# Tuning a minibinder against glutamate–tRNA ligase

Glutamate–tRNA ligase attaches glutamate to its transfer RNA. Our target is a sequence from the *Merdimmobilis hominis* enzyme, possibly a single domain of it.

Target: MDFFDQLPEYETALYVHKKMKTTEEIALDSLKACLPVLETLPVWEETAIHDSMMALVEEKGIKNGQMLWPLRTALSGKPTSPGGAIELADILGREESIRRINKGIELLEKC

Starting binder, 78 residues: EDEEDEEDYAANPADDEYSAEYQEIFRLFYRKLKAAKASGNRRLYERFRRFFIRNFDGGSDSMSLATLKAFVAELESQ

The two are predicted to dock like this:
């Protein structure tokens, strides 16, 4: 049994959040956009992850929640989490974060 | 209306699952994890990471306030 597969199974409806103004389509777009940025980030640290995601939000002209809610959802697979997307990504590490983001993309594309 | 001033990376706003005390202890946990990483203590750092992955991924009940506090306290005794 592998502890690396601890991400719970979840429904793509978790990506939809009224206050964060996300839909499954917006979430898919956000996850696809953040993936190459995170894959090439020079250093995996809280401030670097944070700054890169905020820059991406500004570049895309979207709301913070439209990037961070999909990212948090992909990383946690849960309706709530003790930290936000940035803390979760930092704790999980680059490789695990990327795996979970890819899983989220896979799930959203099956819809 | 527009609610773009919501927290950038906070937990869900409609849920009391993570009390103020929980959030404070989680910040302590995260601070210690970062310190272990920065100091090059890879064994301790991986222990923090493994604890998080094992307990957080198992659902909200698996990383209760008591569990989180016990873990932090255990590591401080070492």
């Amino acid at each position: 049994m592998d502890f690396f597969d601890q991400l719970p199974e979840y429904e793509t409806a978790l990506y939809v959040h009224k206050k964060m103004k996300t839909t499954e389509e917006i979430a898919l777009d956000s996850l696809k956009a953040c993936l190459p940025v995170l894959e090439t980030l020079p250093v995996w640290e809280e401030t670097a992850i944070h700054d890169s995601m905020m820059a991406l939000v500004e570049e895309k002209g979207i709301k913070n929640g439209q990037m961070l809610w999909p990212l948090r959802t992909a990383l946690s697979g849960k309706p709530t989490s003790p930290g936000g997307a940035i803390e979760l990504a930092d704790i999980l590490g680059r490789e695990e974060s990327i795996r979970r983001i890819n899983k989220g993309i896979e799930l959203l594309e099956k819809c | 209306e527009d609610e773009e001033d919501e927290e950038d990376y906070a937990a869900n706003p409609a849920d009391d699952e993570y009390s103020a005390e929980y959030q404070e202890i989680f910040r302590l946990f995260y601070r210690k994890l970062k310190a272990a990483k920065a100091s090059g203590n890879r064994r301790l750092y991986e222990r923090f990471r493994r604890f998080f992955i094992r307990n957080f991924d198992g659902g909200s009940d698996s990383m209760s306030l008591a569990t989180l506090k016990a873990f932090v306290a255990e590591l401080e005794s070492q």

The site combines a helical surface, running from the target's Glu87 to Leu92, with a neighboring loop from Lys78 to Gly84. The binder meets it with two helices and their adjoining loops. Every structure and binding effect here is a computed estimate, and none has been measured.

Each variant is built on, and compared with, the best design so far, which we call the template.

## 1. Phe52 to Met

The Phe52 to Met variant is predicted to bind more weakly than the template. From the binder's second helix, Phe52 rests against the target's Leu88, Ile91 and Leu92. Methionine keeps only Ile91, and the binder shifts. A slim, flexible chain probably fills this hydrophobic patch less well than a ring.

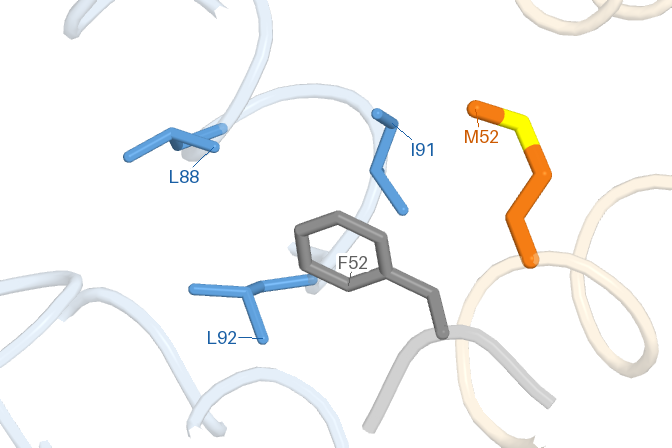
Phe52 to Met beside the target's Leu88, Ile91 and Leu92, with the old side chain gray, the new one orange and target residues blue. Throughout, dashed lines are the polar contacts of just the one model drawn; the text follows the consensus of the predictions, so the two can differ.

## 2. Leu33 to Gly

Modelled with Leu33 to Gly, the binder holds the target less strongly. Leu33, in the first helix, leans on the target's Ile91. Glycine has no side chain to offer, and the binder's Phe26 loses Ile91 too. Glycine may also loosen the helix.

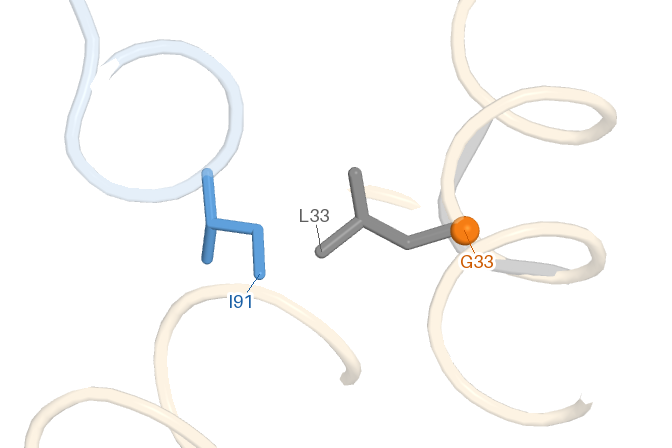
Leu33 to Gly beside the target's Ile91.

## 3. Phe52 to Ile

With Phe52 to Ile, predicted affinity falls. Isoleucine keeps the target's Ile91 and reaches its Phe4, but gives up Leu88 and Leu92 as the binder moves. Two nonpolar replacements have now fallen short, suggesting that the ring's size and shape matter.

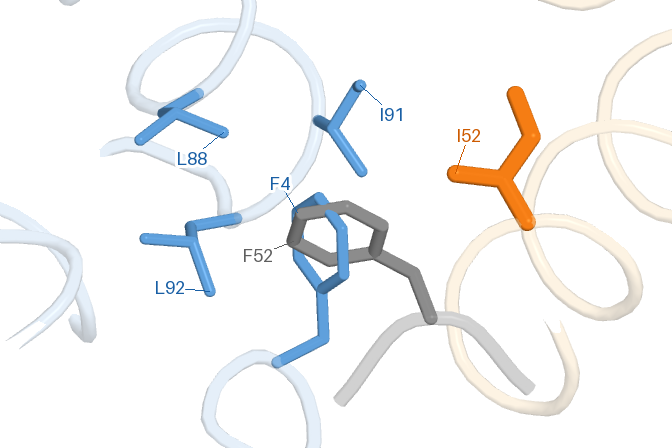
Phe52 to Ile among the target's Phe4, Leu88, Ile91 and Leu92.

## 4. Glu4 to Tyr

For Glu4 to Tyr, the computed verdict is improved binding. Glu4, in the binder's acidic opening loop, has no lasting contact with the target. Tyrosine settles against the target's Met20, and this pairing of an aromatic ring with methionine plausibly explains the gain. The variant becomes the template.

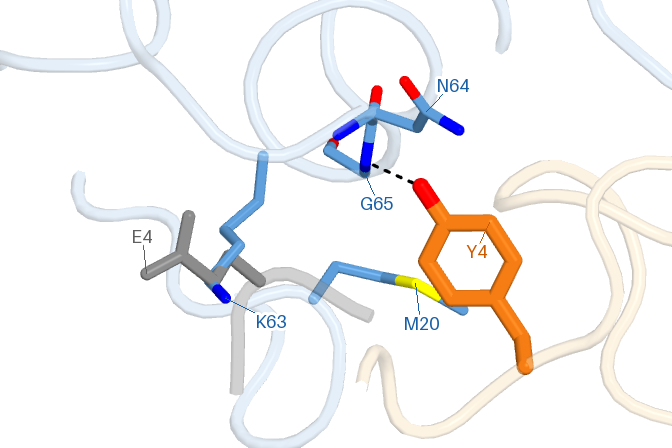
Glu4 to Tyr near the target's Met20, Lys63, Asn64 and Gly65, with the old binder overlaid on the new pose.

## 5. Asp57 to Leu

Once Asp57 becomes Leu, the binder is expected to grip more tightly. Asp57, in the loop after the second helix, touches the target's Gln6 and forms a salt bridge with its Arg100. In a shifted pose, leucine nestles against the target's Ser76, Leu88 and Leu92, while its backbone hydrogen-bonds to Arg100.

Burying a nonpolar side chain here seems to be worth more than an exposed charge pair. Leu57 joins Tyr4 in the template.

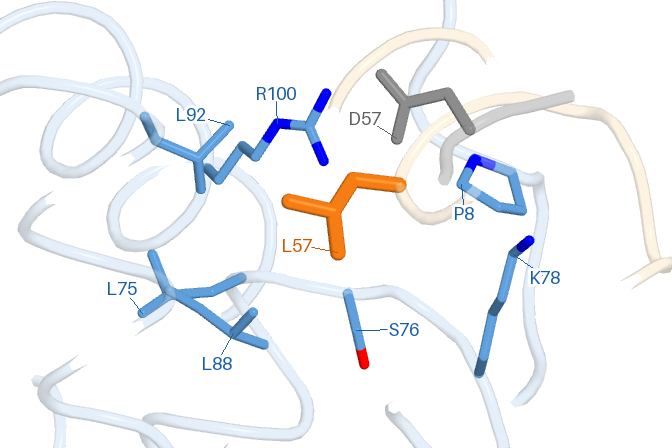
Asp57 to Leu with target residues including Ser76, Leu88, Leu92 and Arg100.

## 6. Lys34 to Arg

The Lys34 to Arg variant has predicted binding on par with the template. Lys34, in the first helix, forms a salt bridge with the target's Glu46, whereas arginine only grazes Glu46 and Asp90. Keeping a positive charge nearby may be enough, or the bridge may contribute little. Lysine stays.

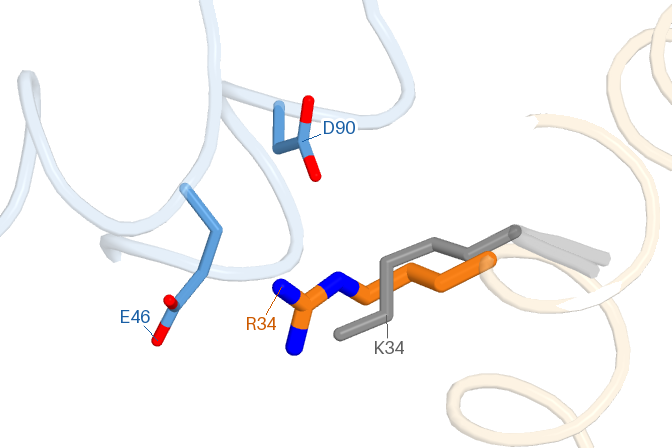
Lys34 to Arg beside the target's Glu46 and Asp90.

## 7. Tyr9 to Asp

Modelled with Tyr9 to Asp, the binder holds about as strongly as before. Tyr9, in the opening loop, lies against the target's Asn64, while aspartate finds no regular partner. The pose shifts and the binder's Tyr18 gains the target's Thr80, Ser81 and Pro82, perhaps in compensation. The template is unchanged.

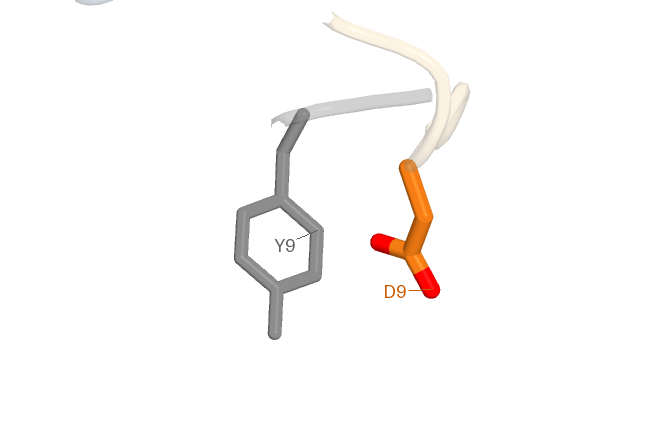
Tyr9 to Asp, with the old binder overlaid on the new pose and no target residue close enough to draw.

## 8. Tyr30 to Phe and Asp61 to His

With Tyr30 to Phe and Asp61 to His, predicted affinity drops. Tyr30, in the first helix, lies against the target's Glu46, Glu87, Asp90 and Ile91 and hydrogen-bonds to Asp90. Phenylalanine lacks the hydroxyl for that bond and, in a shifted pose, trades Glu46 and Asp90 for Pro82 and Gly83.

In the binder's later loop, histidine loses Asp61's faint contact with the target's Lys78. The missing hydroxyl is a likely cause, but the two substitutions cannot be separated.

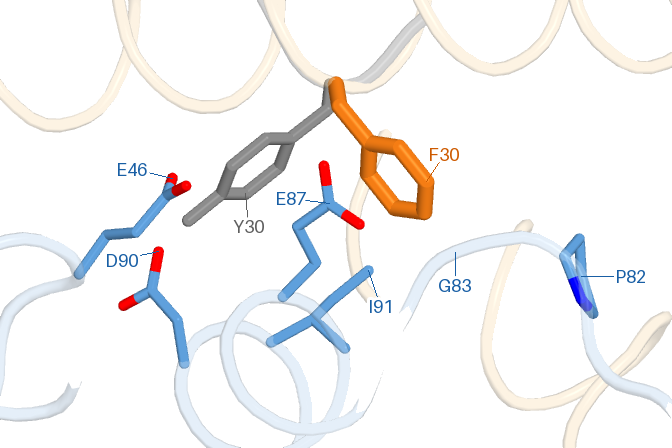
Tyr30 to Phe among the target's Glu46, Pro82, Gly83, Glu87, Asp90 and Ile91.

## 9. Asp8 to Tyr

For Asp8 to Tyr, the computed verdict is essentially no change. Asp8, in the opening loop, just brushes the target's Met20, and tyrosine makes no lasting contact. An added ring seems of little use without a surface to rest on, and it is not kept.

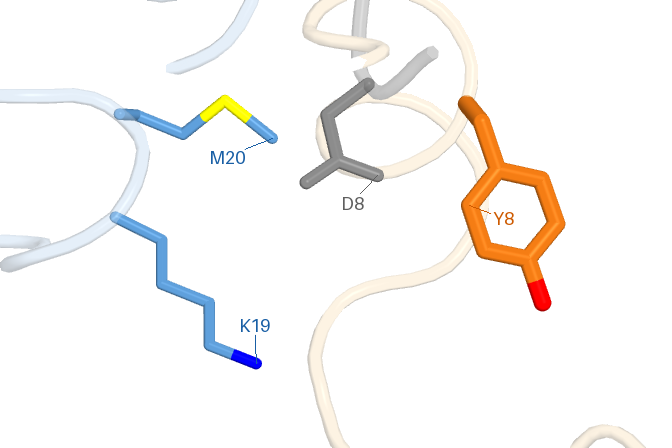
Asp8 to Tyr near the target's Lys19 and Met20.

## 10. Ile53 to Val

Once Ile53 becomes Val, the expected grip is about the same. Ile53, in the second helix, touches the target's Phe3, Ile91 and Leu92. The shorter valine drops Ile91 but keeps the other two, apparently enough for this position. Isoleucine remains in the template.

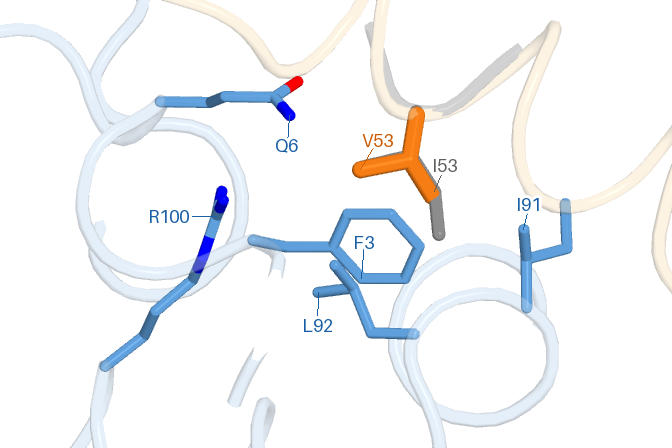
Ile53 to Val with target residues including Phe3, Ile91 and Leu92.

## 11. Ala10 to Gly and Tyr30 to Arg

The variant with Ala10 to Gly and Tyr30 to Arg is predicted to bind far more weakly. Loop position 10 only skims the target with either residue. Arg30 forms a salt bridge with the target's Glu46 and still touches Glu87, but loses tyrosine's contacts with Asp90 and Ile91.

Both variants that remove Tyr30 lose its Asp90 hydrogen bond, which points to its importance. Neither changes it alone, however, and glycine's flexibility could contribute here.

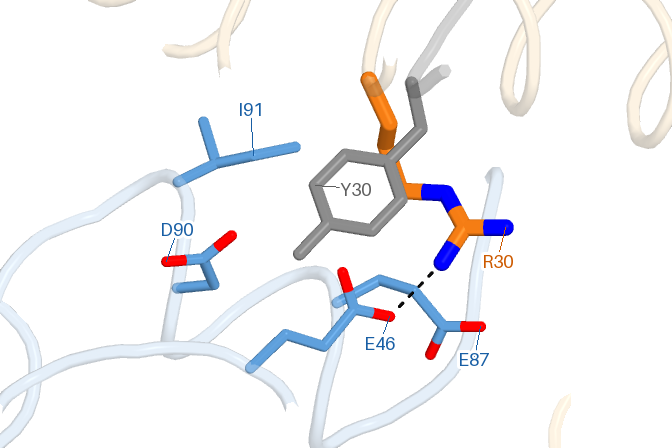
Tyr30 to Arg beside the target's Glu46, Glu87, Asp90 and Ile91.

## 12. Ala11 to Glu

Modelled with Ala11 to Glu, the binder roughly matches the template. Ala11, in the opening loop, has no regular target partner. Glutamate grazes the target's Met20, Leu68 and Trp69, largely nonpolar neighbors with little to offer a carboxylate. Alanine stays.

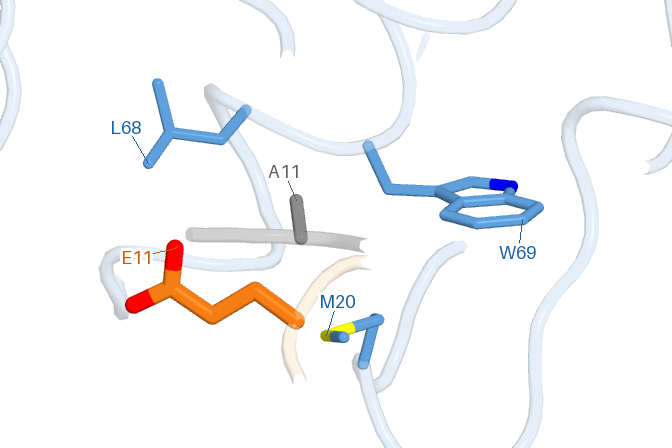
Ala11 to Glu near the target's Met20, Leu68 and Trp69.

## 13. Tyr9 to Pro and Gly59 to Pro

With Tyr9 to Pro and Gly59 to Pro, predicted affinity rises. Pro9 gives up tyrosine's contact with the target's Asn64. Pro59 replaces glycine's backbone hydrogen bond to the target's Gln6 with packing against that residue. As the pose adjusts, the binder's Tyr18 reaches the target's Thr80, and its Arg50 reaches the target's Met1.

Proline restricts the backbone and may hold these loops in shapes suited to binding, although neither substitution can be credited alone. Both enter the template.

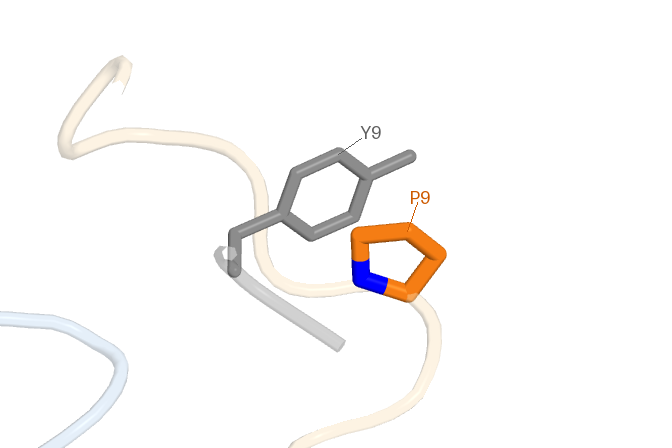
Tyr9 to Pro, with the old binder overlaid on the new pose and no target residue near enough to show.

## 14. Arg49 to Glu

For Arg49 to Glu, the computed verdict is much weaker binding. Arg49 extends from the second helix to lie against the target's Ile91 and hydrogen-bond to the backbones of Ile91 and Leu92. Glutamate makes only glancing contact there.

Backbone carbonyls near a helix end welcome hydrogen-bond donors and positive charge. Glutamate supplies neither, which probably explains the large loss.

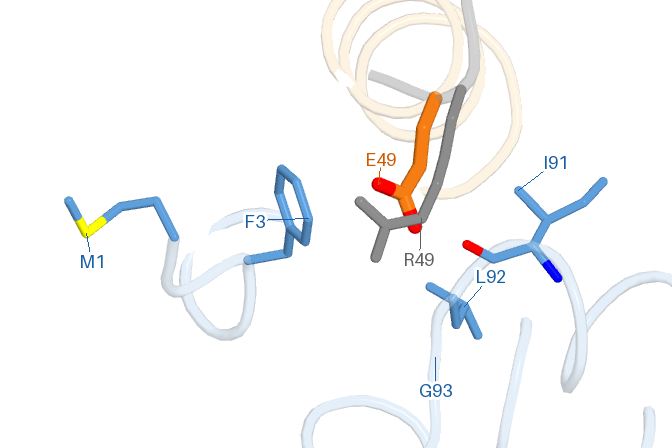
Arg49 to Glu with target residues including Ile91, Leu92 and Gly93.

## 15. Asp5 to Tyr

Once Asp5 becomes Tyr, the binder is expected to hold about as tightly as the template. Asp5, in the opening loop, hydrogen-bonds through its backbone to the target's Asn64. Tyr5 loses that bond and only brushes the target's Lys19, so the bond appears dispensable. The substitution is not kept.

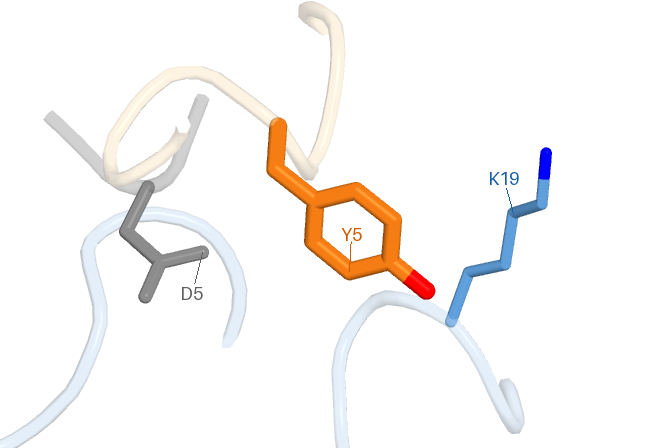
Asp5 to Tyr near the target's Lys19, with the old binder overlaid on the new pose.

## 16. Gly58 to Leu

The Gly58 to Leu variant is predicted to bind far more weakly. Gly58, in the loop after the second helix, makes a backbone hydrogen bond to the target's Lys78. Leucine keeps it and adds contact with the target's Gln6, but the binder shifts. Its Leu57 loses the bond to the target's Arg100, and its Tyr22 leaves the target's Pro82. Making room for a side chain seems to disturb the wider fit.

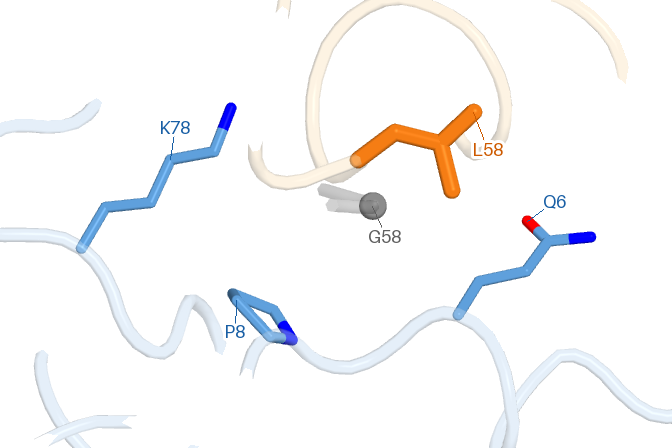
Gly58 to Leu beside the target's Gln6, Pro8 and Lys78.

## 17. Ile53 to Leu

Modelled with Ile53 to Leu, the binder holds less strongly. Leucine touches the same target residues, Phe3, Ile91 and Leu92. Yet the pose moves, separating the binder's Arg50 from the target's Met1 and breaking the bond between its Leu57 and the target's Arg100. Since valine was tolerated on an earlier template, this position may prefer a side chain that branches next to the backbone.

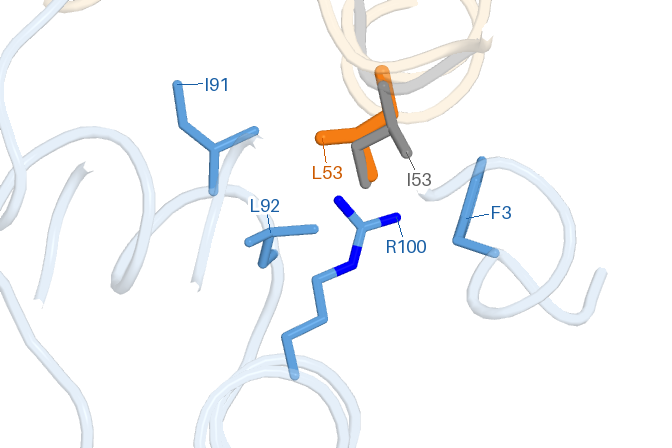
Ile53 to Leu among the target's Phe3, Ile91, Leu92 and Arg100.

## 18. Gly58 to Glu

With Gly58 to Glu, predicted affinity falls. Glutamate preserves the backbone bond to the target's Lys78 and adds contacts with its Phe3 and Gln6, but the pose shifts and the binder's Arg50 loses the target's Met1. Both a nonpolar and a charged replacement fare worse, suggesting that this loop needs glycine's small size or backbone freedom.

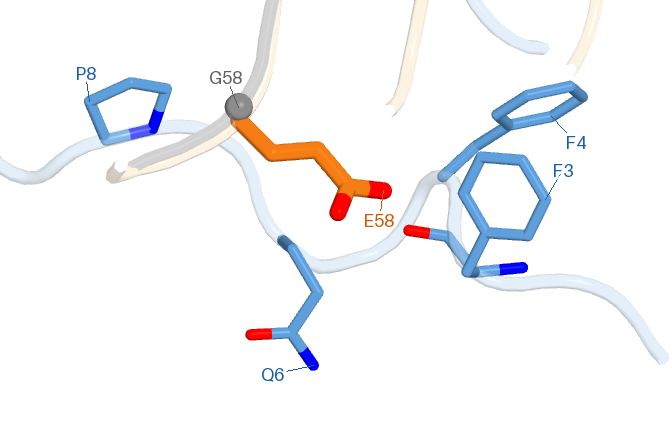
Gly58 to Glu near the target's Phe3, Phe4, Gln6 and Pro8.

## The final design

The best design is variant 13, which carries Glu4 to Tyr, Tyr9 to Pro, Asp57 to Leu and Gly59 to Pro. It is predicted to bind far better than the starting binder, and its interface is modelled with confidence.

Final binder: EDEYDEEDPAANPADDEYSAEYQEIFRLFYRKLKAAKASGNRRLYERFRRFFIRNFLGPSDSMSLATLKAFVAELESQ

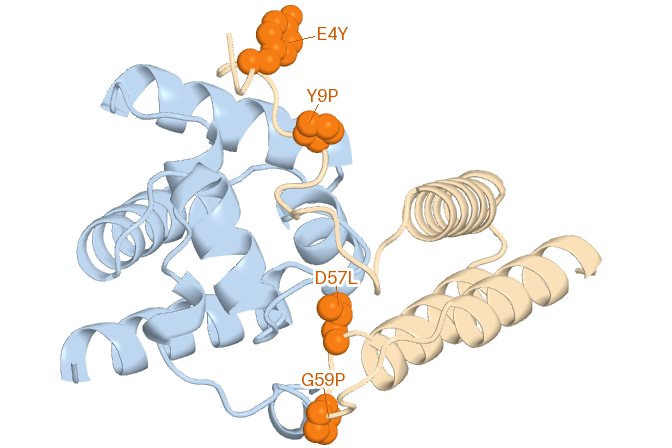
The final complex, with the target pale blue, the binder pale orange and side chains that differ from the start as orange spheres.

## What this target wants

The predictions favor close nonpolar packing around the target's Leu88, Ile91 and Leu92. On the binder, that means phenylalanine at 52, isoleucine or valine at 53, and leucine at 57 and 33, although Leu33 makes no steady contact in the final model. The binder's Tyr18, Tyr22 and Phe26, never varied, cover the target's loop around Pro82.

Beside this patch, the models favor hydrogen-bond donors: the binder's Arg49 for the backbone of the target's Ile91 and Leu92, and probably its Tyr30 for the target's Asp90. In the binder's loops they favor tyrosine at 4, glycine at 58 and the prolines at 9 and 59 taken together. Single substitutions at 5, 8, 9, 11 and 34 make little predicted difference.

The changes to avoid, by these predictions, are an acid at 49, a bulky side chain at 58, glycine at 33, leucine at 53, methionine or isoleucine at 52 and, less certainly, removing Tyr30.